# A nanobody against a DUF956 family protein

The target is a DUF956 family protein from Lactococcus sp. NH2-7C.

Target sequence: MELTAAASALIGAAVSGKLELGDEGFVFHYGKQNGGSSLFFAWSEIDKLELSISFRGRLKKIFAVFVRGNVFRFTSDEVSPILKLMRERIGSSKMIRARNLFSPFVIFGK

Starting nanobody, numbered sequentially: QVQLVESGGGLVQAGGSLRLSCAASGADLSTYIVTWFRQAPGKEREFVAAVFRSGGFATYLPSVKGRFTISRDNAKNTVYLQMSSLKPEDTAVYYCGGRSRGGYINLDDPDYWGQGTQVTVSS

Predicted complex (target, then binder):
């Protein structure tokens, strides 16, 4: 099952791009349309994924992917279908709920 | 030692087609993510397409999506880039690269790549 969605990532700075979720993992494509950069994240290499719930109980548009000691933070208006597919690929045990209201995600996700 | 050799380039009129090949020796390409790049004179190298180890997932530069298809033939240890509806802006040296390492992978930075094959699209 595949999904393509607009997303932004915090890679030093906030950058806009697209997530493409596939069989082996997902790709974040960012930068200029004709010469941008692409990062691939294998499902098998992901240690955990943190999702955020707002003070009012809503799923925030931000999540973090932890891979081999690195953390990559993303936002997307399509966060719900993205996290559903990621859970199917990496398993519910790796989906961790973050409850920190003052995390960098709150600032990045504004 | 791993060697990648691109072939299939040439001169073609706009609207035409070419099929590039990336053949490997010294490594089994089925264990690699294989990426095509291109570089035109005076420009930075540009990601074009990648095919993943399963062979069922591929990703493309938006400007070539729908016109280019990347595929692999593991029996021949070869990856192809089928290019259709070619435009003058597709003129470049095309390189293939391979990468197998890491928890996350920058597709723009392969471990190996070849010497390239020239594609020239005339108007």
């Amino acid at each position: 099952m595949e999904l393509t969605a607009a997303a932004s990532a915090l890679i030093g700075a906030a950058v806009s791009g697209k997530l493409e979720l596939g069989d082996e993992g997902f790709v974040f494509h960012y930068g200029k349309q004709n010469g941008g950069s692409s990062l691939f994240f294998a499902w098998s290499e992901i240690d955990k994924l943190e999702l955020s719930i707002s003070f009012r109980g809503r799923l925030k548009k931000i999540f973090a992917v932890f891979v081999r000691g690195n953390v990559f933070r993303f936002t997307s208006d399509e966060v719900s279908p993205i996290l559903k597919l990621m859970r199917e690929r990496i398993g519910s045990s790796k989906m961790i709920r973050a409850r920190n209201l003052f995390s960098p995600f709150v600032i990045f996700g504004k | 030692q791993v060697q990648l050799v691109e072939s299939g380039g040439g001169l073609v009129q706009a609207g035409g087609s070419l099929r590039l090949s990336c053949a490997a020796s010294g490594a089994d390409l089925s264990t690699y993510i294989v990426t095509w790049f291109r570089q035109a004179p005076g420009k930075e190298r540009e990601f074009v397409a990648a095919v993943f180890r399963s062979g069922g997932f591929a990703t493309y530069l938006p400007s070539v999506k729908g016109r280019f298809t990347i595929s692999r033939d593991n029996a021949k240890n070869t990856v192809y880039l089928q290019m259709s509806s070619l435009k003058p802006e597709d003129t470049a040296v095309y390189y293939c690269g391979g990468r197998s390492r890491g928890g996350y992978i920058n597709l723009d930075d392969p471990d190996y790549w070849g010497q390239g094959t020239q594609v020239t699209v005339s108007s």

All structures and binding outcomes described here are computational predictions, and none comes from an assay.

## CDR2 and CDR3 at the target's loops and strands

Round 1 applies S54→K + I105→M to the starting nanobody, the initial reference, and is predicted to be neutral. In CDR2, K54 keeps the backbone hydrogen bond to target E24. In CDR3, M105 still pairs with the backbone of target F40 and lies against that residue. Main-chain bonds can survive a change of side chain, which may explain the tolerance.

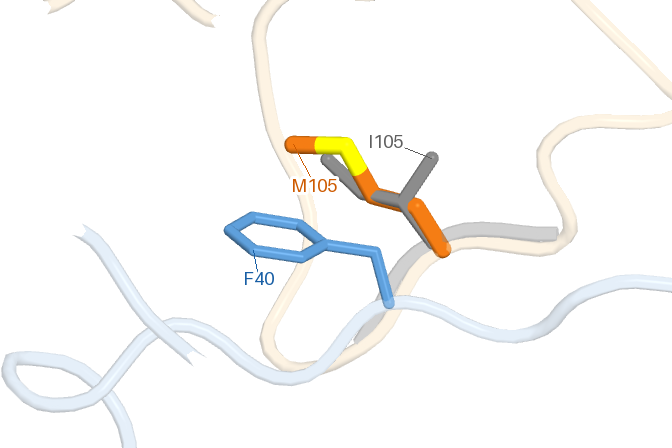
I105→M beside target F40, with the old side chain gray, the new one orange and target residues blue. In every panel, a dashed line is a polar contact in that particular model; the text goes by what most predictions agree on, which may be fewer bonds.

In round 2, R101→Q in CDR3 is predicted to be tolerated. The arginine has no stable partner, and glutamine only grazes target E45. The salt bridge between binder R53 and target E24 disappears without evident cost.

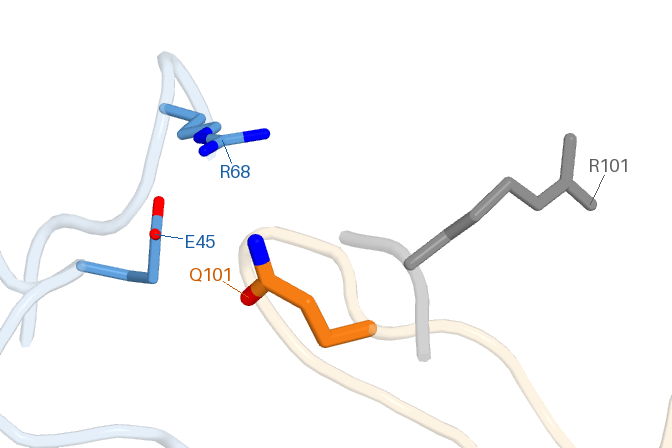
R101→Q with target E45 and R68.

Round 3, S54→N, leaves predicted binding about the same, although the backbone hydrogen bond to target E24 fades to a marginal contact. Neither this round nor the previous two alters the reference.

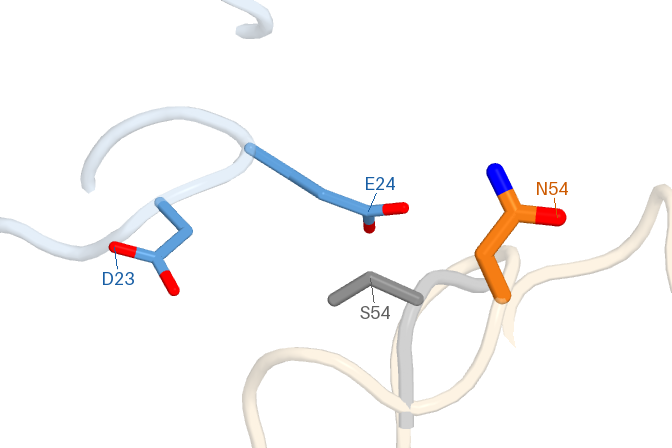
S54→N with target D23 and E24.

With D108→N in round 4, predicted binding is stronger, and the variant becomes the reference. In CDR3, the aspartate hydrogen-bonds to target S37 and the backbone of target S38, whereas asparagine bonds to the backbone of target G36 and S38. An uncharged amide can donate hydrogen bonds as well as accept them, which plausibly suits this stretch of main chain.

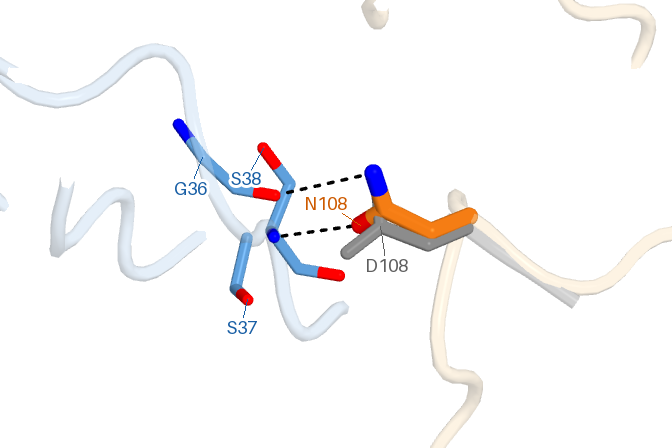
D108→N with target G36, S37 and S38.

Round 5, I105→V, is predicted to be neutral and is not retained. The shorter valine loses its packing against target F40 but preserves the backbone pairing, suggesting that the main chain matters more here.

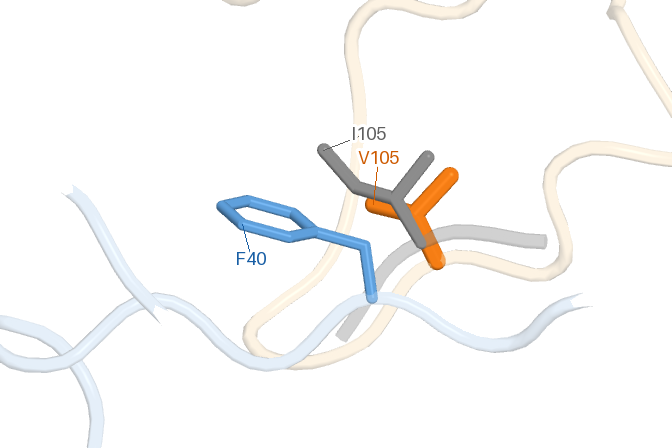
I105→V with target F40.

## The surface around target E24, V27 and F40

The round 6 pair, F52→L + G102→N, is predicted to be deleterious. In the reference, F52 of CDR2 rests against target E24, V27 and F40, while G102 of CDR3 skims target E45. The variant cannot be placed reliably on the target, so this round does not show which substitution is responsible.

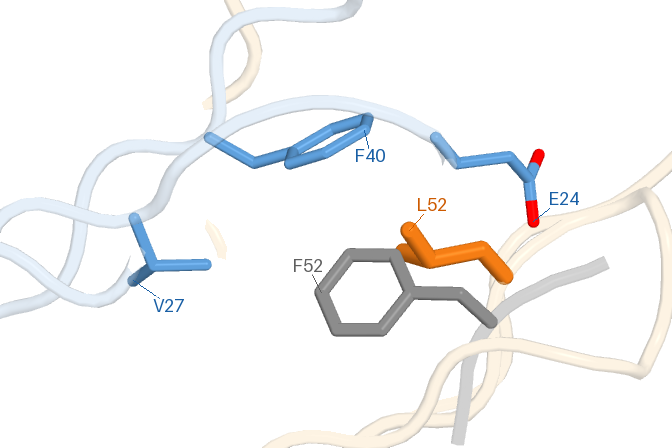
F52→L with target E24, V27 and F40.

Predicted binding is weaker in round 7, with F57→Y + L107→Q. Binder F57 normally covers target E20, L21, G22 and V27, and binder L107 pairs with the backbone of target S38 while touching target S38 and F40. Both substitutions add polarity to packed positions, a possible cause, but the variant's binding mode is too uncertain to tell. The reference stands.

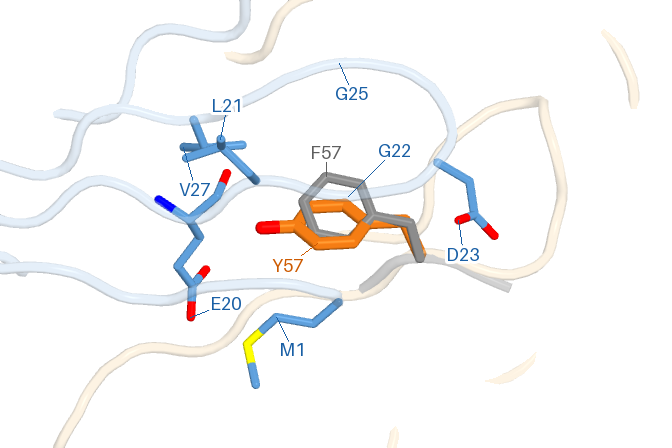
F57→Y, laid onto the earlier design's pose, with target M1, E20, L21, G22, D23, G25 and V27.

Round 8 combines S54→T + R101→L and is predicted to boost binding greatly, so both are carried forward. T54 keeps the serine's backbone bond to target E24. L101 settles against target F40 and A42, where arginine had no lasting contact, and the backbone of binder G103 gains a hydrogen bond to target E45. A nonpolar side chain meeting a nonpolar patch is an attractive explanation, although the pairing prevents crediting either substitution alone.

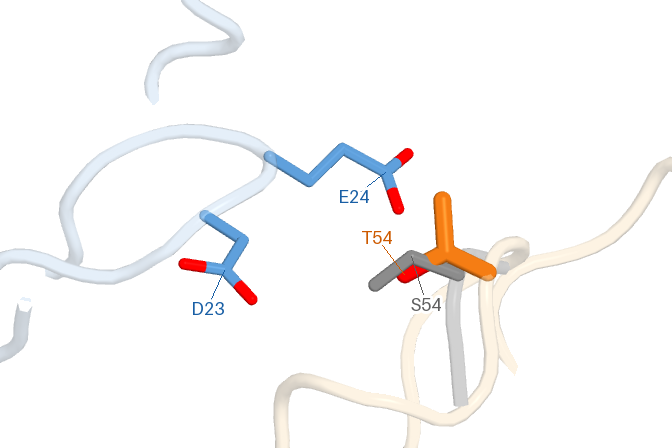
S54→T with target D23 and E24.

In round 9, G56→E in CDR2 is predicted to be advantageous and enters the reference. Glycine brushes target E2 and D23, and glutamate only brushes target D23, so its own contacts do not explain the gain. The effect may be indirect, since binder T54 now hydrogen-bonds to target D23 and nestles against target E24.

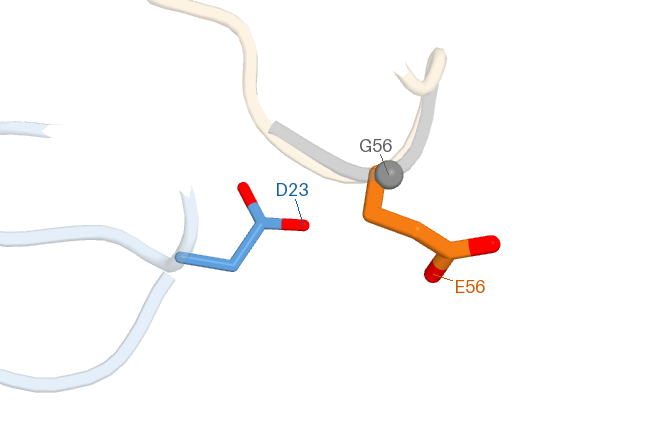
G56→E with target D23.

Round 10, F57→Q + L101→Q, is predicted to be tolerated and leaves the reference unchanged. Binder Q57 gives up the ring's contacts with target E20, L21 and V27 but hydrogen-bonds to the backbone of target D23, E24 and G25. Binder Q101 trades packing against target F40, A42 and E45 for a hydrogen bond to target E45. The new polar contacts may offset both the lost packing and the lost bonds from binder R53, T54 and G103.

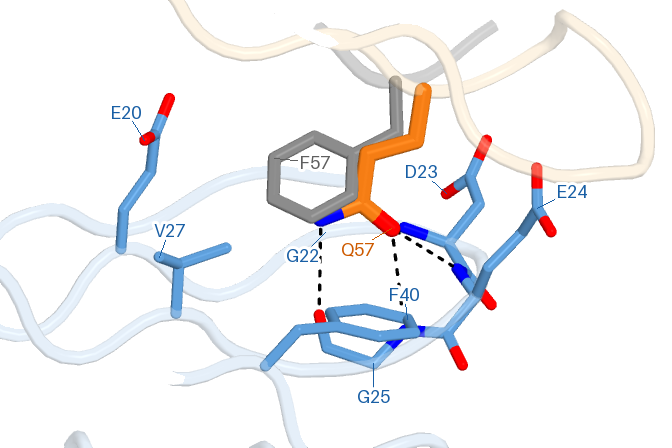
F57→Q with target E20, G22, D23, E24, G25, V27 and F40.

F52→W, in round 11, is predicted to be severely damaging. Tryptophan retains the phenylalanine's contacts with target V27 and F40 and also reaches target E24. However, binder R53 and T54 lose their backbone bonds to target E24, and T54 loses its bond to target D23. The larger ring may push CDR2 out of position.

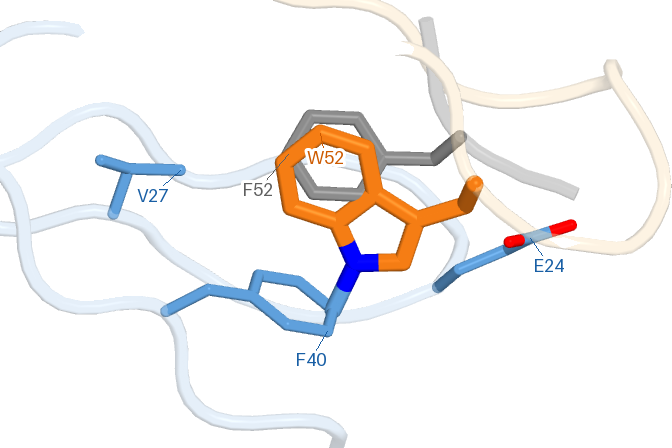
F52→W with target E24, V27 and F40.

Round 12 tests F57→Q + G102→R, which is predicted to be neutral and is not adopted. Binder Q57 again exchanges most of the ring's packing for bonds to the backbone of target D23, E24 and G25. Binder R102, like glycine, only skims target E45 and forms no salt bridge despite its opposite charge.

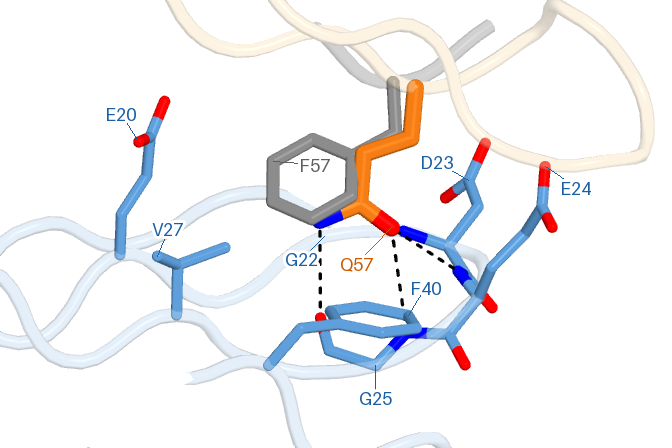
F57→Q with target E20, G22, D23, E24, G25, V27 and F40.

With F52→L alone in round 13, predicted binding is much weaker. Leucine touches target E24 and F40 but no longer reaches target V27, and the bond from binder T54 to target D23 is lost. This suggests that the same substitution contributed to the decline in round 6.

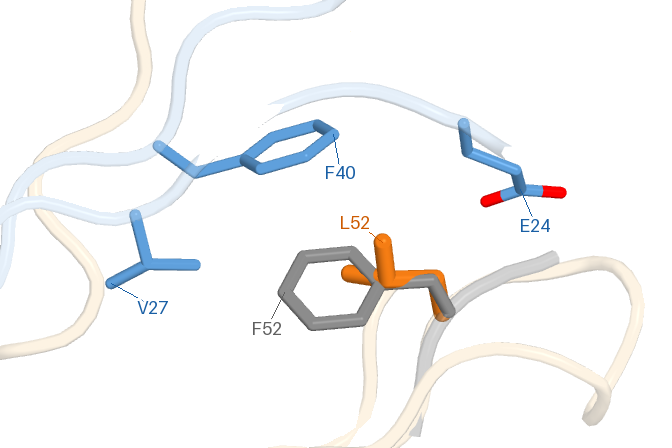
F52→L with target E24, V27 and F40.

Round 14 repeats I105→V on the current reference, and it is again predicted to be tolerated without being retained. Backbone pairing with target F40 persists while the packing is lost. A salt bridge appears between binder framework residue E44 and target K32, with no net advantage.

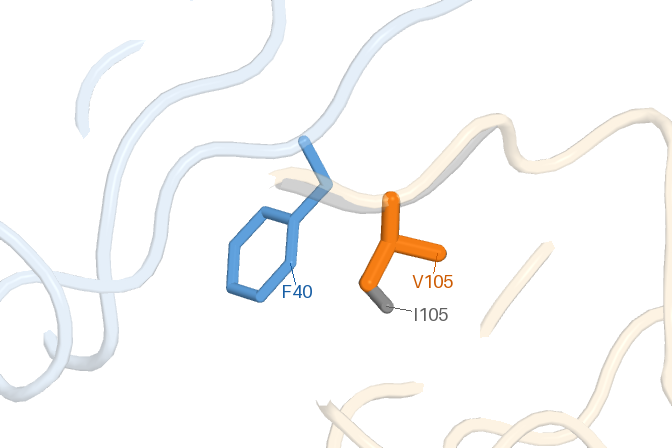
I105→V with target F40.

In round 15, F52→I is predicted to diminish binding sharply. Like leucine, isoleucine contacts target E24 and F40 but misses target V27. Binder R53 loses its backbone bond to target E24, and binder T54 its bond to target D23. Taken with the tryptophan result, this implies that the site needs phenylalanine's particular size and flat shape, beyond hydrophobicity alone.

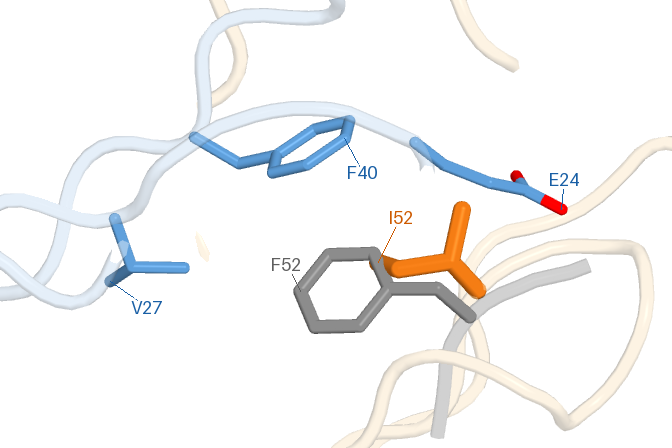
F52→I with target E24, V27 and F40.

## The CDR2 turn and the contacts of CDR1 and CDR3

G55→D, in round 16, is predicted to be deleterious. Neither residue makes a stable contact with the target, but binder T54 loses its bond to target D23 and its packing against target E24. The turn may need glycine's flexibility, or an added negative charge may be unwelcome at this spot near the acidic target loop.

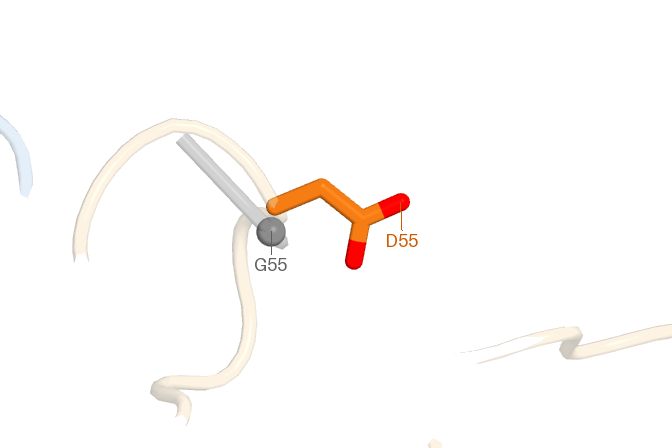
G55→D, with no target residue close enough to be drawn.

Predicted binding is far weaker with L101→P in round 17. Proline loses the leucine's contacts with target F40, A42 and E45 and makes no steady replacement. Since glutamine is tolerated in round 10 with a compensating hydrogen bond, the likely problem is a short, rigid residue that neither packs nor bonds, and that may constrain CDR3.

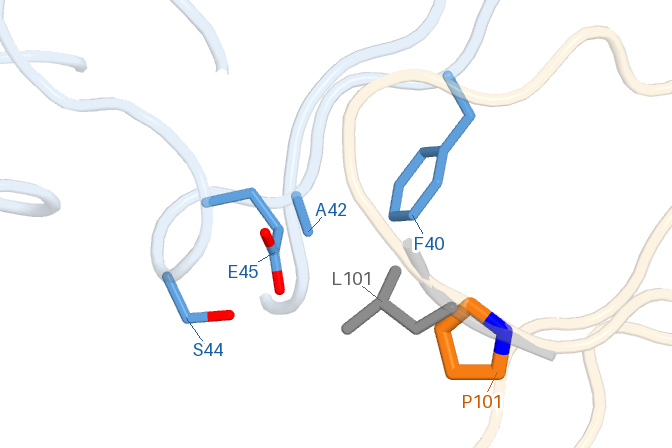
L101→P with target F40, A42, S44 and E45.

Round 18, T59→A + G103→Y, is predicted to be strongly damaging, and the variant has no dependable placement on the target. Alanine lacks the hydroxyl with which T59 of CDR2 bonds to target E20 and H29. Tyrosine adds bulk where the backbone of binder G103 bonds to target E45. Either change could be responsible.

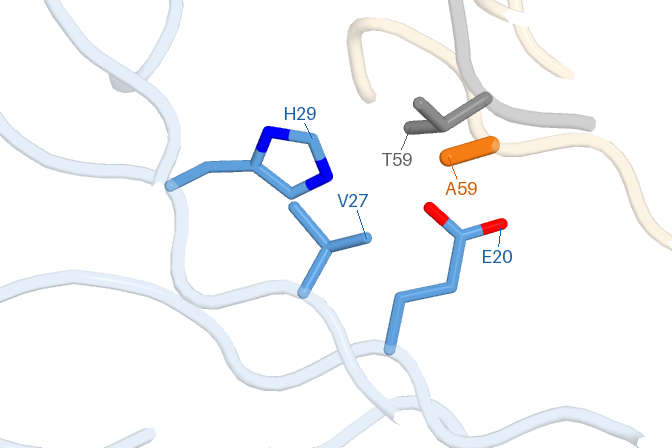
T59→A with target E20, V27 and H29.

In round 19, I33→T + Y104→I is predicted to diminish binding greatly. In CDR1, T33 keeps only a faint contact with target F40, against which isoleucine sits closely. In CDR3, I104 retains the tyrosine's contacts with target F41 and F72, loses target N70 and gains target L39 and V67. Reduced cover of target F40 or loss of the aromatic ring may be the cause, but the two are not separated.

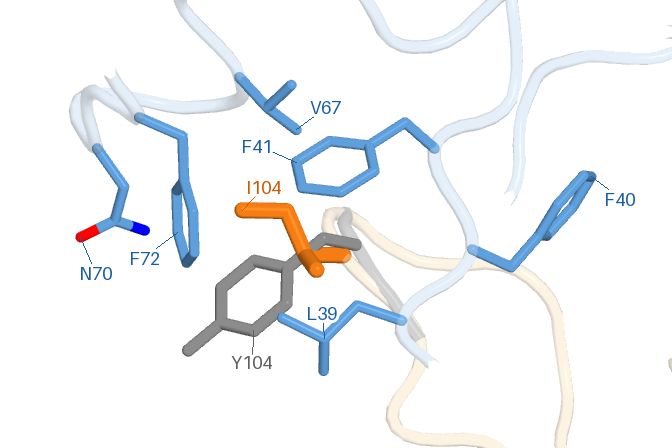
Y104→I with target L39, F40, F41, V67, N70 and F72.

## The final interface

The best design is the round 9 reference, carrying S54→T + G56→E + R101→L + D108→N. Its interface is modelled with confidence, and its predicted binding is far stronger than that of the starting nanobody.

Final sequence: QVQLVESGGGLVQAGGSLRLSCAASGADLSTYIVTWFRQAPGKEREFVAAVFRTGEFATYLPSVKGRFTISRDNAKNTVYLQMSSLKPEDTAVYYCGGRSLGGYINLNDPDYWGQGTQVTVSS

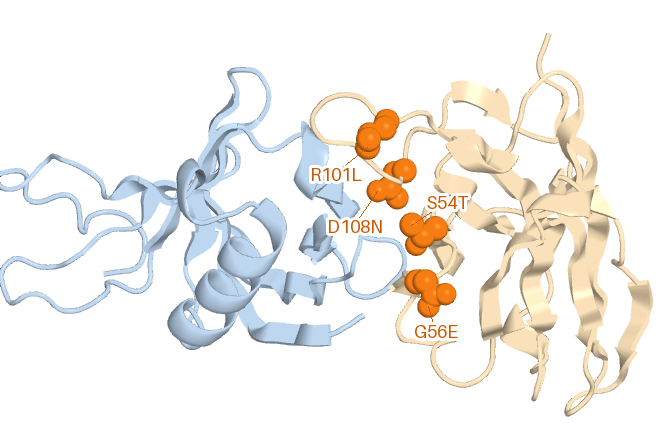
The whole final complex, with the target pale blue, the binder pale orange and side chains that differ from the start as orange spheres.

The predictions favor a binder that surrounds target F40 with nonpolar side chains, here I33, F52, L101, I105 and L107, while positions 105 and 107 pair with the backbone of target F40 and S38. Phenylalanine at binder position 52 is the clearest preference. Leucine suits position 101, and position 105 accepts valine or methionine. Binder Y104, against target F41, N70 and F72, is best kept, though it is never varied alone.

Around this core, the predictions favor an uncharged amide at binder position 108 and a CDR2 that holds the target's D23–E24 loop through R53 and T54, with glycine at 55 and glutamate at 56. Position 57 accepts either a phenyl ring or, in the combinations tried, a glutamine that bonds to the target backbone. Binder T59 and G103 supply further hydrogen bonds.

The changes to avoid in the binder are larger or aliphatic residues at 52, aspartate at 55 and proline at 101. The pairs F57→Y + L107→Q, T59→A + G103→Y and I33→T + Y104→I are also predicted to be damaging, although their individual effects remain unresolved.